Scientist: The binder covers a stretch of sheet on the target, along with neighbouring loops and the edge of a helix. The target is protein-L-isoaspartate O-methyltransferase from Alphaproteobacteria, and the binder is an 88-residue minibinder.

Target sequence: MDFVAARENMIECQLRTNKVTDKRILNAMSSLPRERFVSSDREHMAYVDVDVPCGNGRNVMAAMVSARLIQEAAIQKDDEVLCIGAGTGYSVAVMAGLASSVIALENDKACAAKADELFAELDLDNAVVVEGQLVDGWGAESPYDVIFFDGMISEVPSSILEQLGDGGRLLAIVDSSGGIGRATLFVKVFGNISSREIFDINVGRLTEFDKKQEFVF

Starting binder: SREKLERIIELIEKLYDRIDKDTERFILAEARDVAEDILEDEDDEDEEERLDKIEVVIRLVRIVEGDSDEETIDIVEEILELLEELLD

Colleague: The binder meets that surface with its second and third helices. All the structures and binding effects here come from prediction, not measurement.

Scientist: The first trial is V56Y. In helix 3, the binder's V56 rests against the target's D166 and F190. Is the mutation predicted to make the binder stickier?

Colleague: No, far less sticky, and no reliable placement of the binder emerges. Valine probably fits a space too tight for a tyrosine ring. The starting design remains the parent sequence, against which each trial is compared.

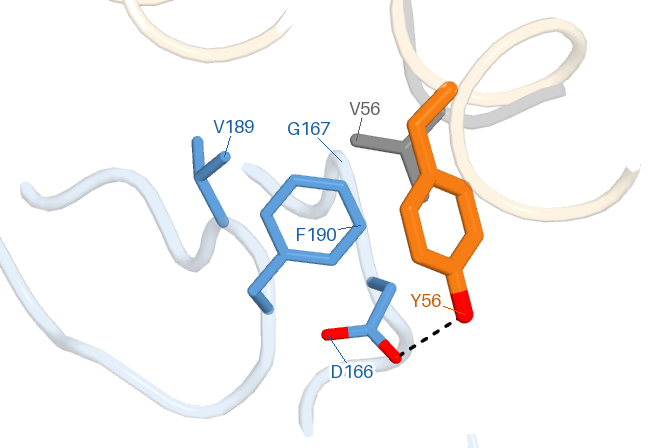
V56Y near the target's D166 and F190, with the old side chain gray, the new one orange and target residues blue. In every panel, a dashed line is a polar contact in that particular model; a bond that most other predictions lack is treated as absent in the text.

Scientist: The binder's D52, in the same helix, touches the target's F190. Is the D52F variant expected to bind worse?

Colleague: Yes, worse, so it is dropped. The phenylalanine reaches both F190 and D166, and the binder's E30, E49 and L60 gain contacts too. Those additions don't explain the loss, but they show that more contact need not mean a better design.

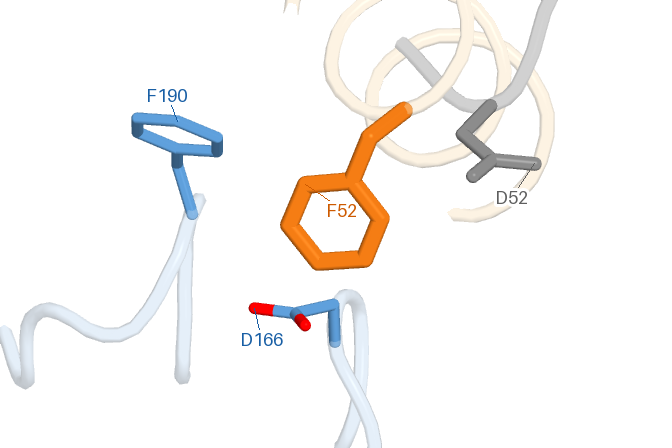
D52F beside the target's D166 and F190.

Scientist: E65 lies in a binder loop, with no lasting target contact. Is E65D likely to strengthen binding?

Colleague: No, the prediction is neutral, and E65 stays. Aspartate makes no lasting contact either, so shortening the side chain while keeping its charge probably goes unnoticed.

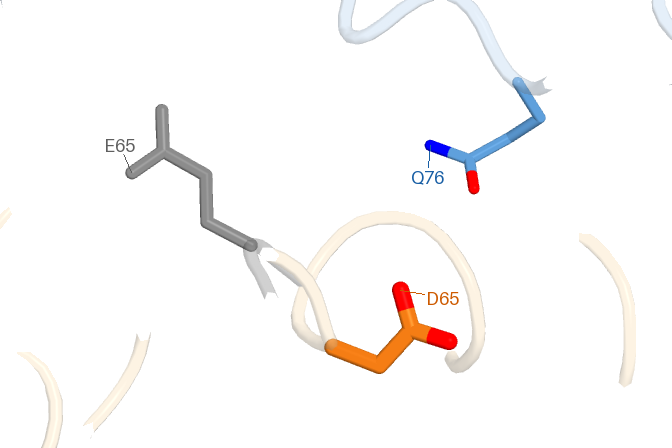
E65D and the target's Q76, with the old binder laid onto the new pose.

Scientist: In binder helix 3, R62 grazes the target's Q76, while I63 lies against A74 and R169. Is complex formation predicted to be favoured or disfavoured by R62K/I63L?

Colleague: Favoured, and this becomes the parent sequence. K62 still only grazes Q76, whereas L63 keeps A74 and R169 and adds Q76. Leucine's different branching may suit that patch, but the mutations come together, so neither can take the credit.

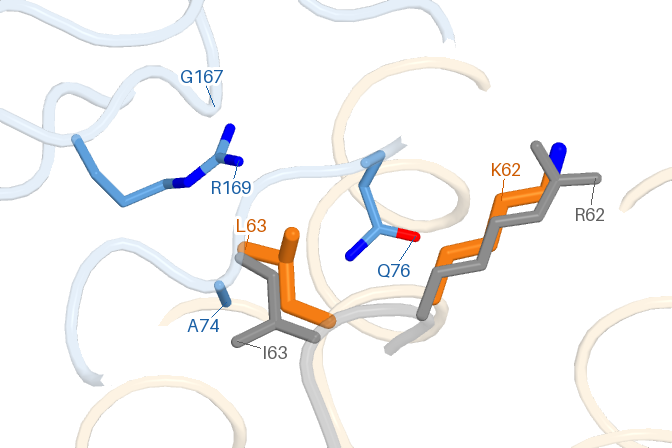
R62K/I63L near the target's A74, Q76 and R169.

Scientist: T23, in binder helix 2, hydrogen-bonds to the target's E72 and nestles against L185 and I198. Does T23Y make the modelled binder stickier?

Colleague: No, much less sticky, so T23 stays. Tyrosine still touches E72 but loses the hydrogen bond and both hydrophobic neighbours. Threonine offers a hydroxyl and a methyl close to the backbone, a compact combination that seems to suit this mixed site.

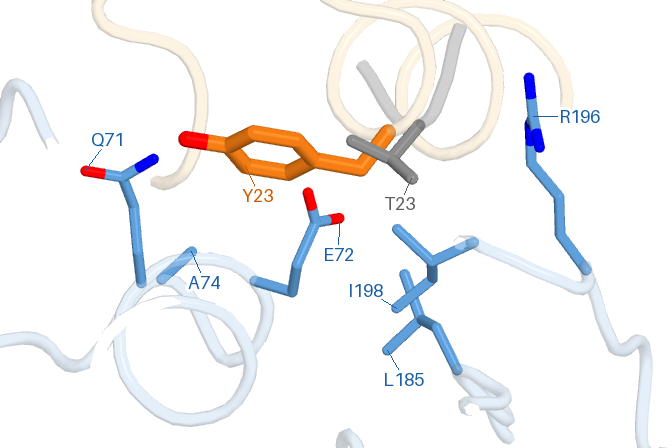
T23Y among the target's E72, L185 and I198.

Scientist: The binder's E30, also in helix 2, hydrogen-bonds to the target's S194. Is E30A predicted to bind worse?

Colleague: No, about equally, and the parent sequence is unchanged. Alanine gives up the bond and just brushes the target's V189. That bond may be worth little because water can satisfy both partners instead.

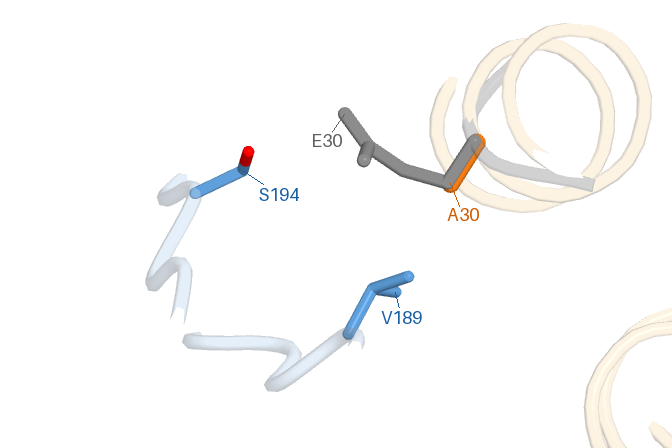
E30A near the target's V189 and S194.

Scientist: The binder's D52 touches the target's F190, and its L60, also in helix 3, lightly meets G167, V187 and V189. Is D52E/L60I likely to strengthen binding?

Colleague: No, it probably weakens it, and both are dropped. I60 sits more firmly on G167 and V189, but E52 hardly reaches F190. The binder's V56 also trades F190 for V189, while E49 picks up F190. That rearrangement may be the cost, though it can't be pinned on either mutation.

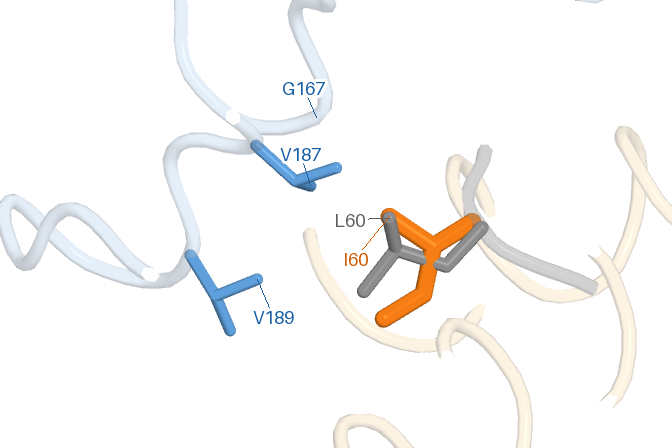
L60I, from D52E/L60I, beside the target's G167, V187 and V189.

Scientist: The binder's T23 bonds to the target's E72, and its F26 spreads over L185, V187, S194, S195 and R196 on the sheet. Do the predictions have complex formation favoured or disfavoured by T23K/F26T?

Colleague: Strongly disfavoured, with no dependable arrangement of the complex, so neither is kept. Threonine probably can't cover the sheet as the aromatic ring does, and lysine, like tyrosine, may be too large for position 23. Either could be responsible.

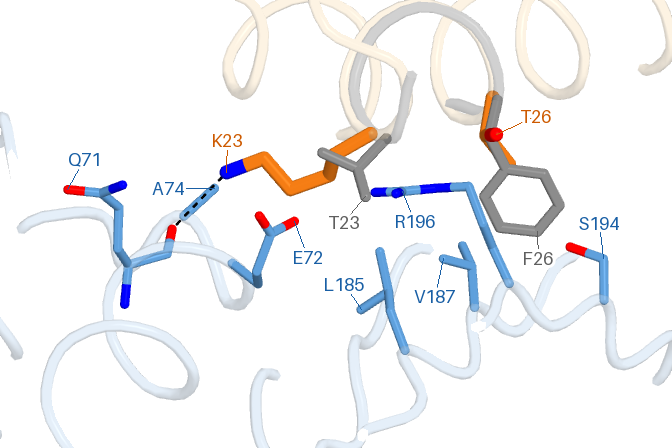
T23K/F26T near the target's E72, L185, V187, S194 and R196.

Scientist: K53, in binder helix 3, leans on the target's F190. Is K53W expected to make the binder stickier?

Colleague: No, far less sticky, and K53 stays. Tryptophan still touches F190, so the contacts don't account for the drop. Perhaps lysine's flexible chain fits beside that ring more easily than a rigid indole does.

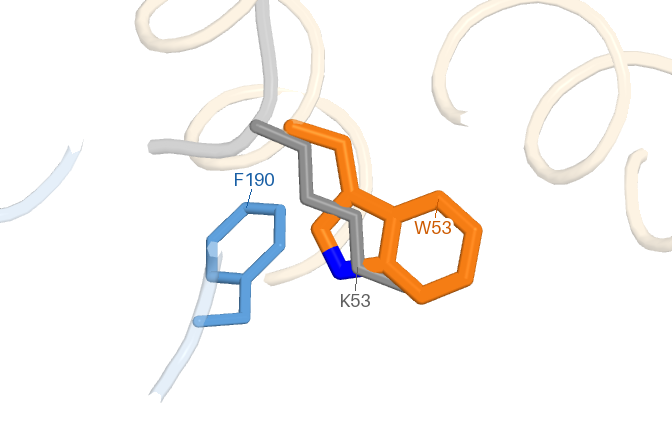
K53W beside the target's F190.

Scientist: Further along that helix, R59 hydrogen-bonds to the backbone of the target's D166. Is the R59K variant predicted to bind worse?

Colleague: No, better, and it becomes the parent sequence. Lysine keeps the backbone bond, settles against G167 and forms a salt bridge with the target's D145. Its smaller charged tip probably fits this acidic spot well enough to offset the nearby positive charge of R169.

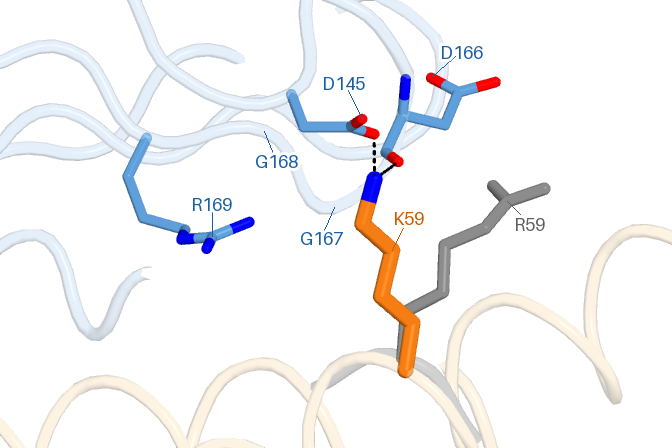
R59K among the target's D145, D166, G167 and R169.

Scientist: D22, in binder helix 2, lies against the target's R196 and forms a salt bridge with it. Is D22E likely to strengthen binding?

Colleague: No, it is probably neutral, so D22 stays. Glutamate preserves both the contact and the bridge. The flexible arginine can presumably accommodate either length.

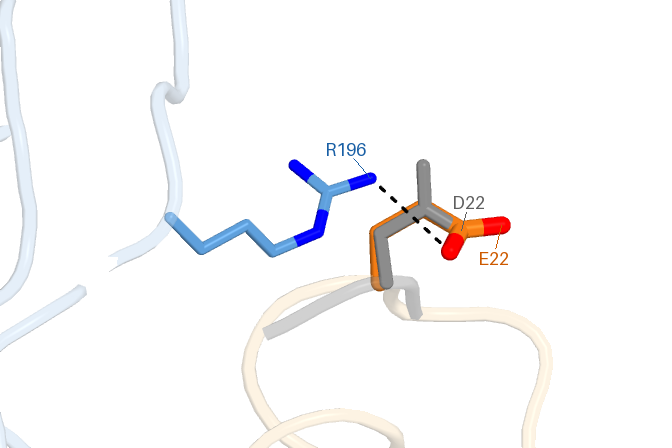
D22E beside the target's R196.

Scientist: In the current parent sequence, D52 only skims the target's F190, and L60 rests on G167. Is complex formation predicted to be favoured or disfavoured by D52Q/L60E?

Colleague: Heavily disfavoured, and the binder's position becomes uncertain. Both are discarded. Glutamate at 60 would put a charge near the target's nonpolar V187 and V189, a plausible penalty, but the mutation at 52 may contribute too.

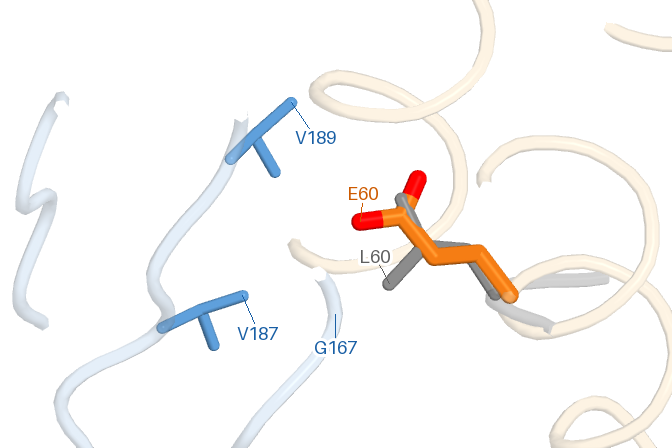
L60E, from D52Q/L60E, near the target's G167, V187 and V189.

Scientist: Back at the binder's D22, with its salt bridge to the target's R196, does D22M make the modelled binder stickier?

Colleague: No, about equally sticky, and it isn't adopted. Methionine loses the bridge but stays against R196 and reaches the target's I198. Hydrophobic contact may compensate, or the bridge may simply contribute little.

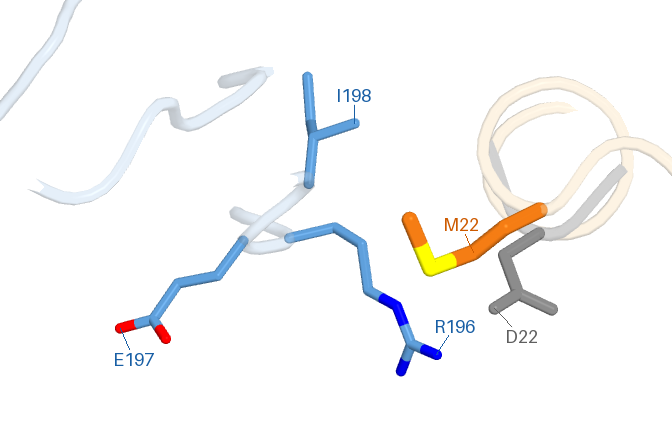
D22M near the target's R196 and I198.

Scientist: The binder's D52 skims the target's F190, while K59 engages D145, the D166 backbone and G167. Is D52F/K59Y expected to bind worse?

Colleague: Yes, much worse, with no trustworthy binding position, so the parent sequence stands. Tyrosine can't form lysine's salt bridge and may crowd the loop. However, D52F was already unfavourable alone, so K59Y can't take all the blame.

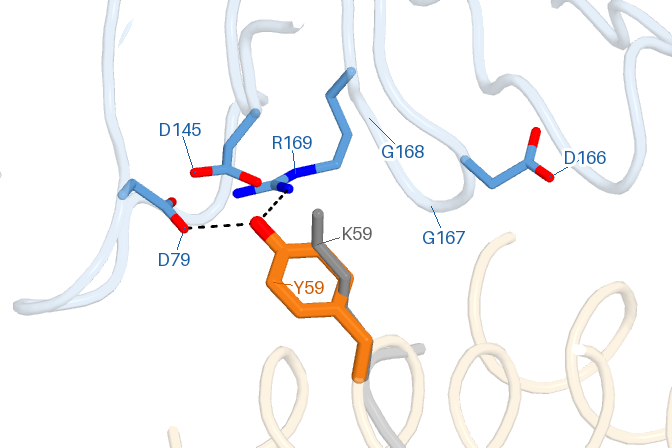
K59Y, from D52F/K59Y, near the target's D145, D166, G167 and R169.

Scientist: V34, in binder helix 2, makes only glancing contact with the target's V189 and F190. Is V34A likely to strengthen binding?

Colleague: Yes, likely, and it joins the parent sequence. Alanine sits against F190, and the binder's I38 now reaches that ring too. The binder's L60 shifts from G167 to V189, and K59 loses its backbone bond to D166. The smaller side chain probably lets the helix settle closer around F190, outweighing that loss.

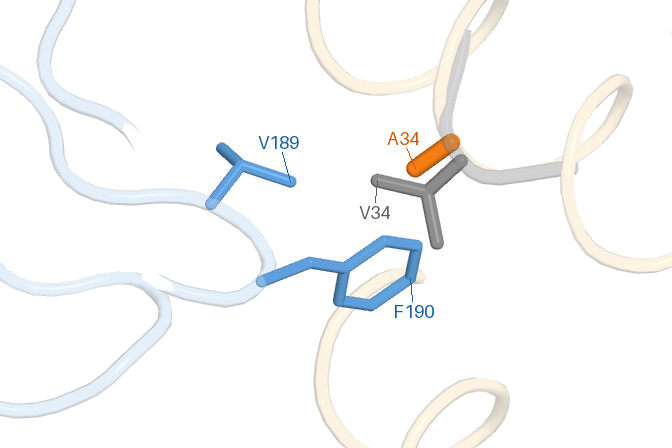
V34A beside the target's V189 and F190.

Scientist: The binder's D37, in helix 2, just brushes the target's F190, and D67, in a loop, has no persistent contact. Is modelled complex formation favoured or disfavoured by D37Y/D67E?

Colleague: Neither; it is about the same, and the pair isn't kept. Y37 lies against F190, while E67 remains out of steady contact. With the ring already flanked by binder residues, another neighbour may add little.

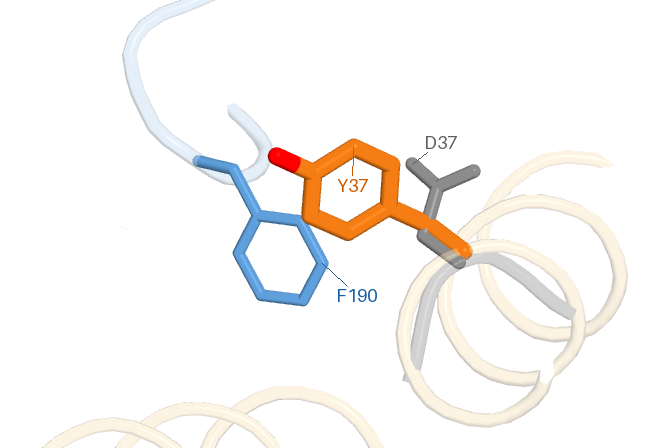
D37Y, from D37Y/D67E, beside the target's F190.

Scientist: With A34 in place, the binder's D22 still touches and pairs with the target's R196. Is D22E predicted to make this version stickier?

Colleague: No, about equally sticky again, so D22 stays. Glutamate holds the salt bridge with less close contact, which suggests that the exact fit here matters little.

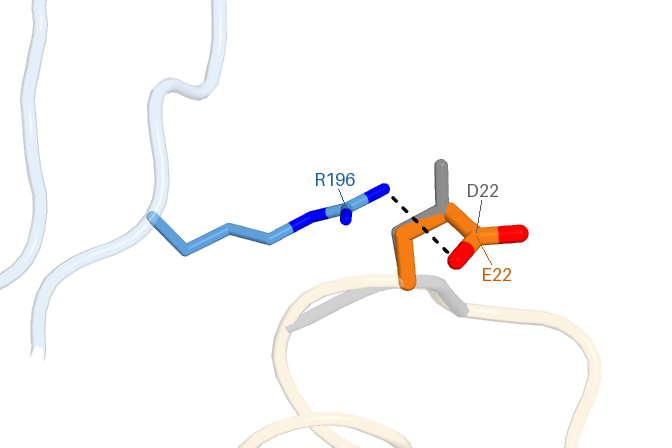
D22E with the target's R196, in the binder carrying A34.

Scientist: Which design comes out best overall?

Colleague: The one carrying V34A/R59K/R62K/I63L. It is predicted to bind far better than the starting design, and its interface is modelled with confidence.

Final binder: SREKLERIIELIEKLYDRIDKDTERFILAEARDAAEDILEDEDDEDEEERLDKIEVVIKLVKLVEGDSDEETIDIVEEILELLEELLD

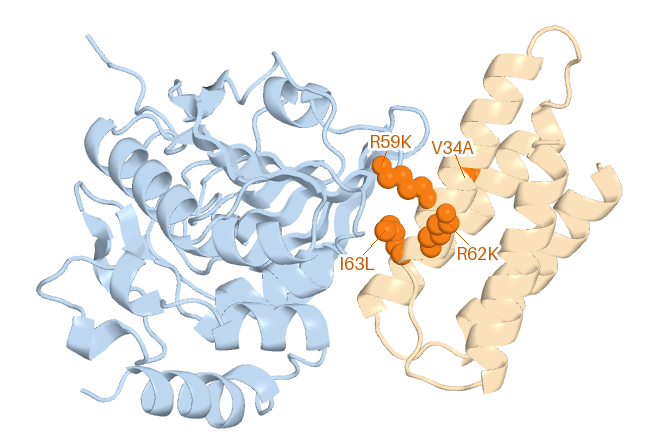
The final complex, with the target pale blue, the binder pale orange and side chains that differ from the start as orange spheres.

Scientist: So what does this target want from a binder?

Colleague: On the sheet, the predictions favour keeping the binder's aromatic F26 over L185 and V187, though it is never mutated alone. Beside it, they favour the compact T23, which bonds to the target's E72 and touches L185 and I198. The binder's K21 also pairs with E72 in the final model, but its contribution is untested.

Around the target's F190, they favour a small alanine at binder position 34, with I38, K53 and V56 alongside. Further along helix 3, they favour lysine at 59 for the target's D145. The best design also has leucine at 60 against V189, and leucine at 63 against A74, Q76 and R169, the latter introduced together with K62.

Binder positions 22, 30 and 65 tolerate the substitutions tried. The predictions argue against large aromatics at 23, 52, 53 and 56 and, less certainly, against a charge at 60 or tyrosine at 59. Overall, they favour side chains that let the helices sit close to the target over bulk added to gain contacts.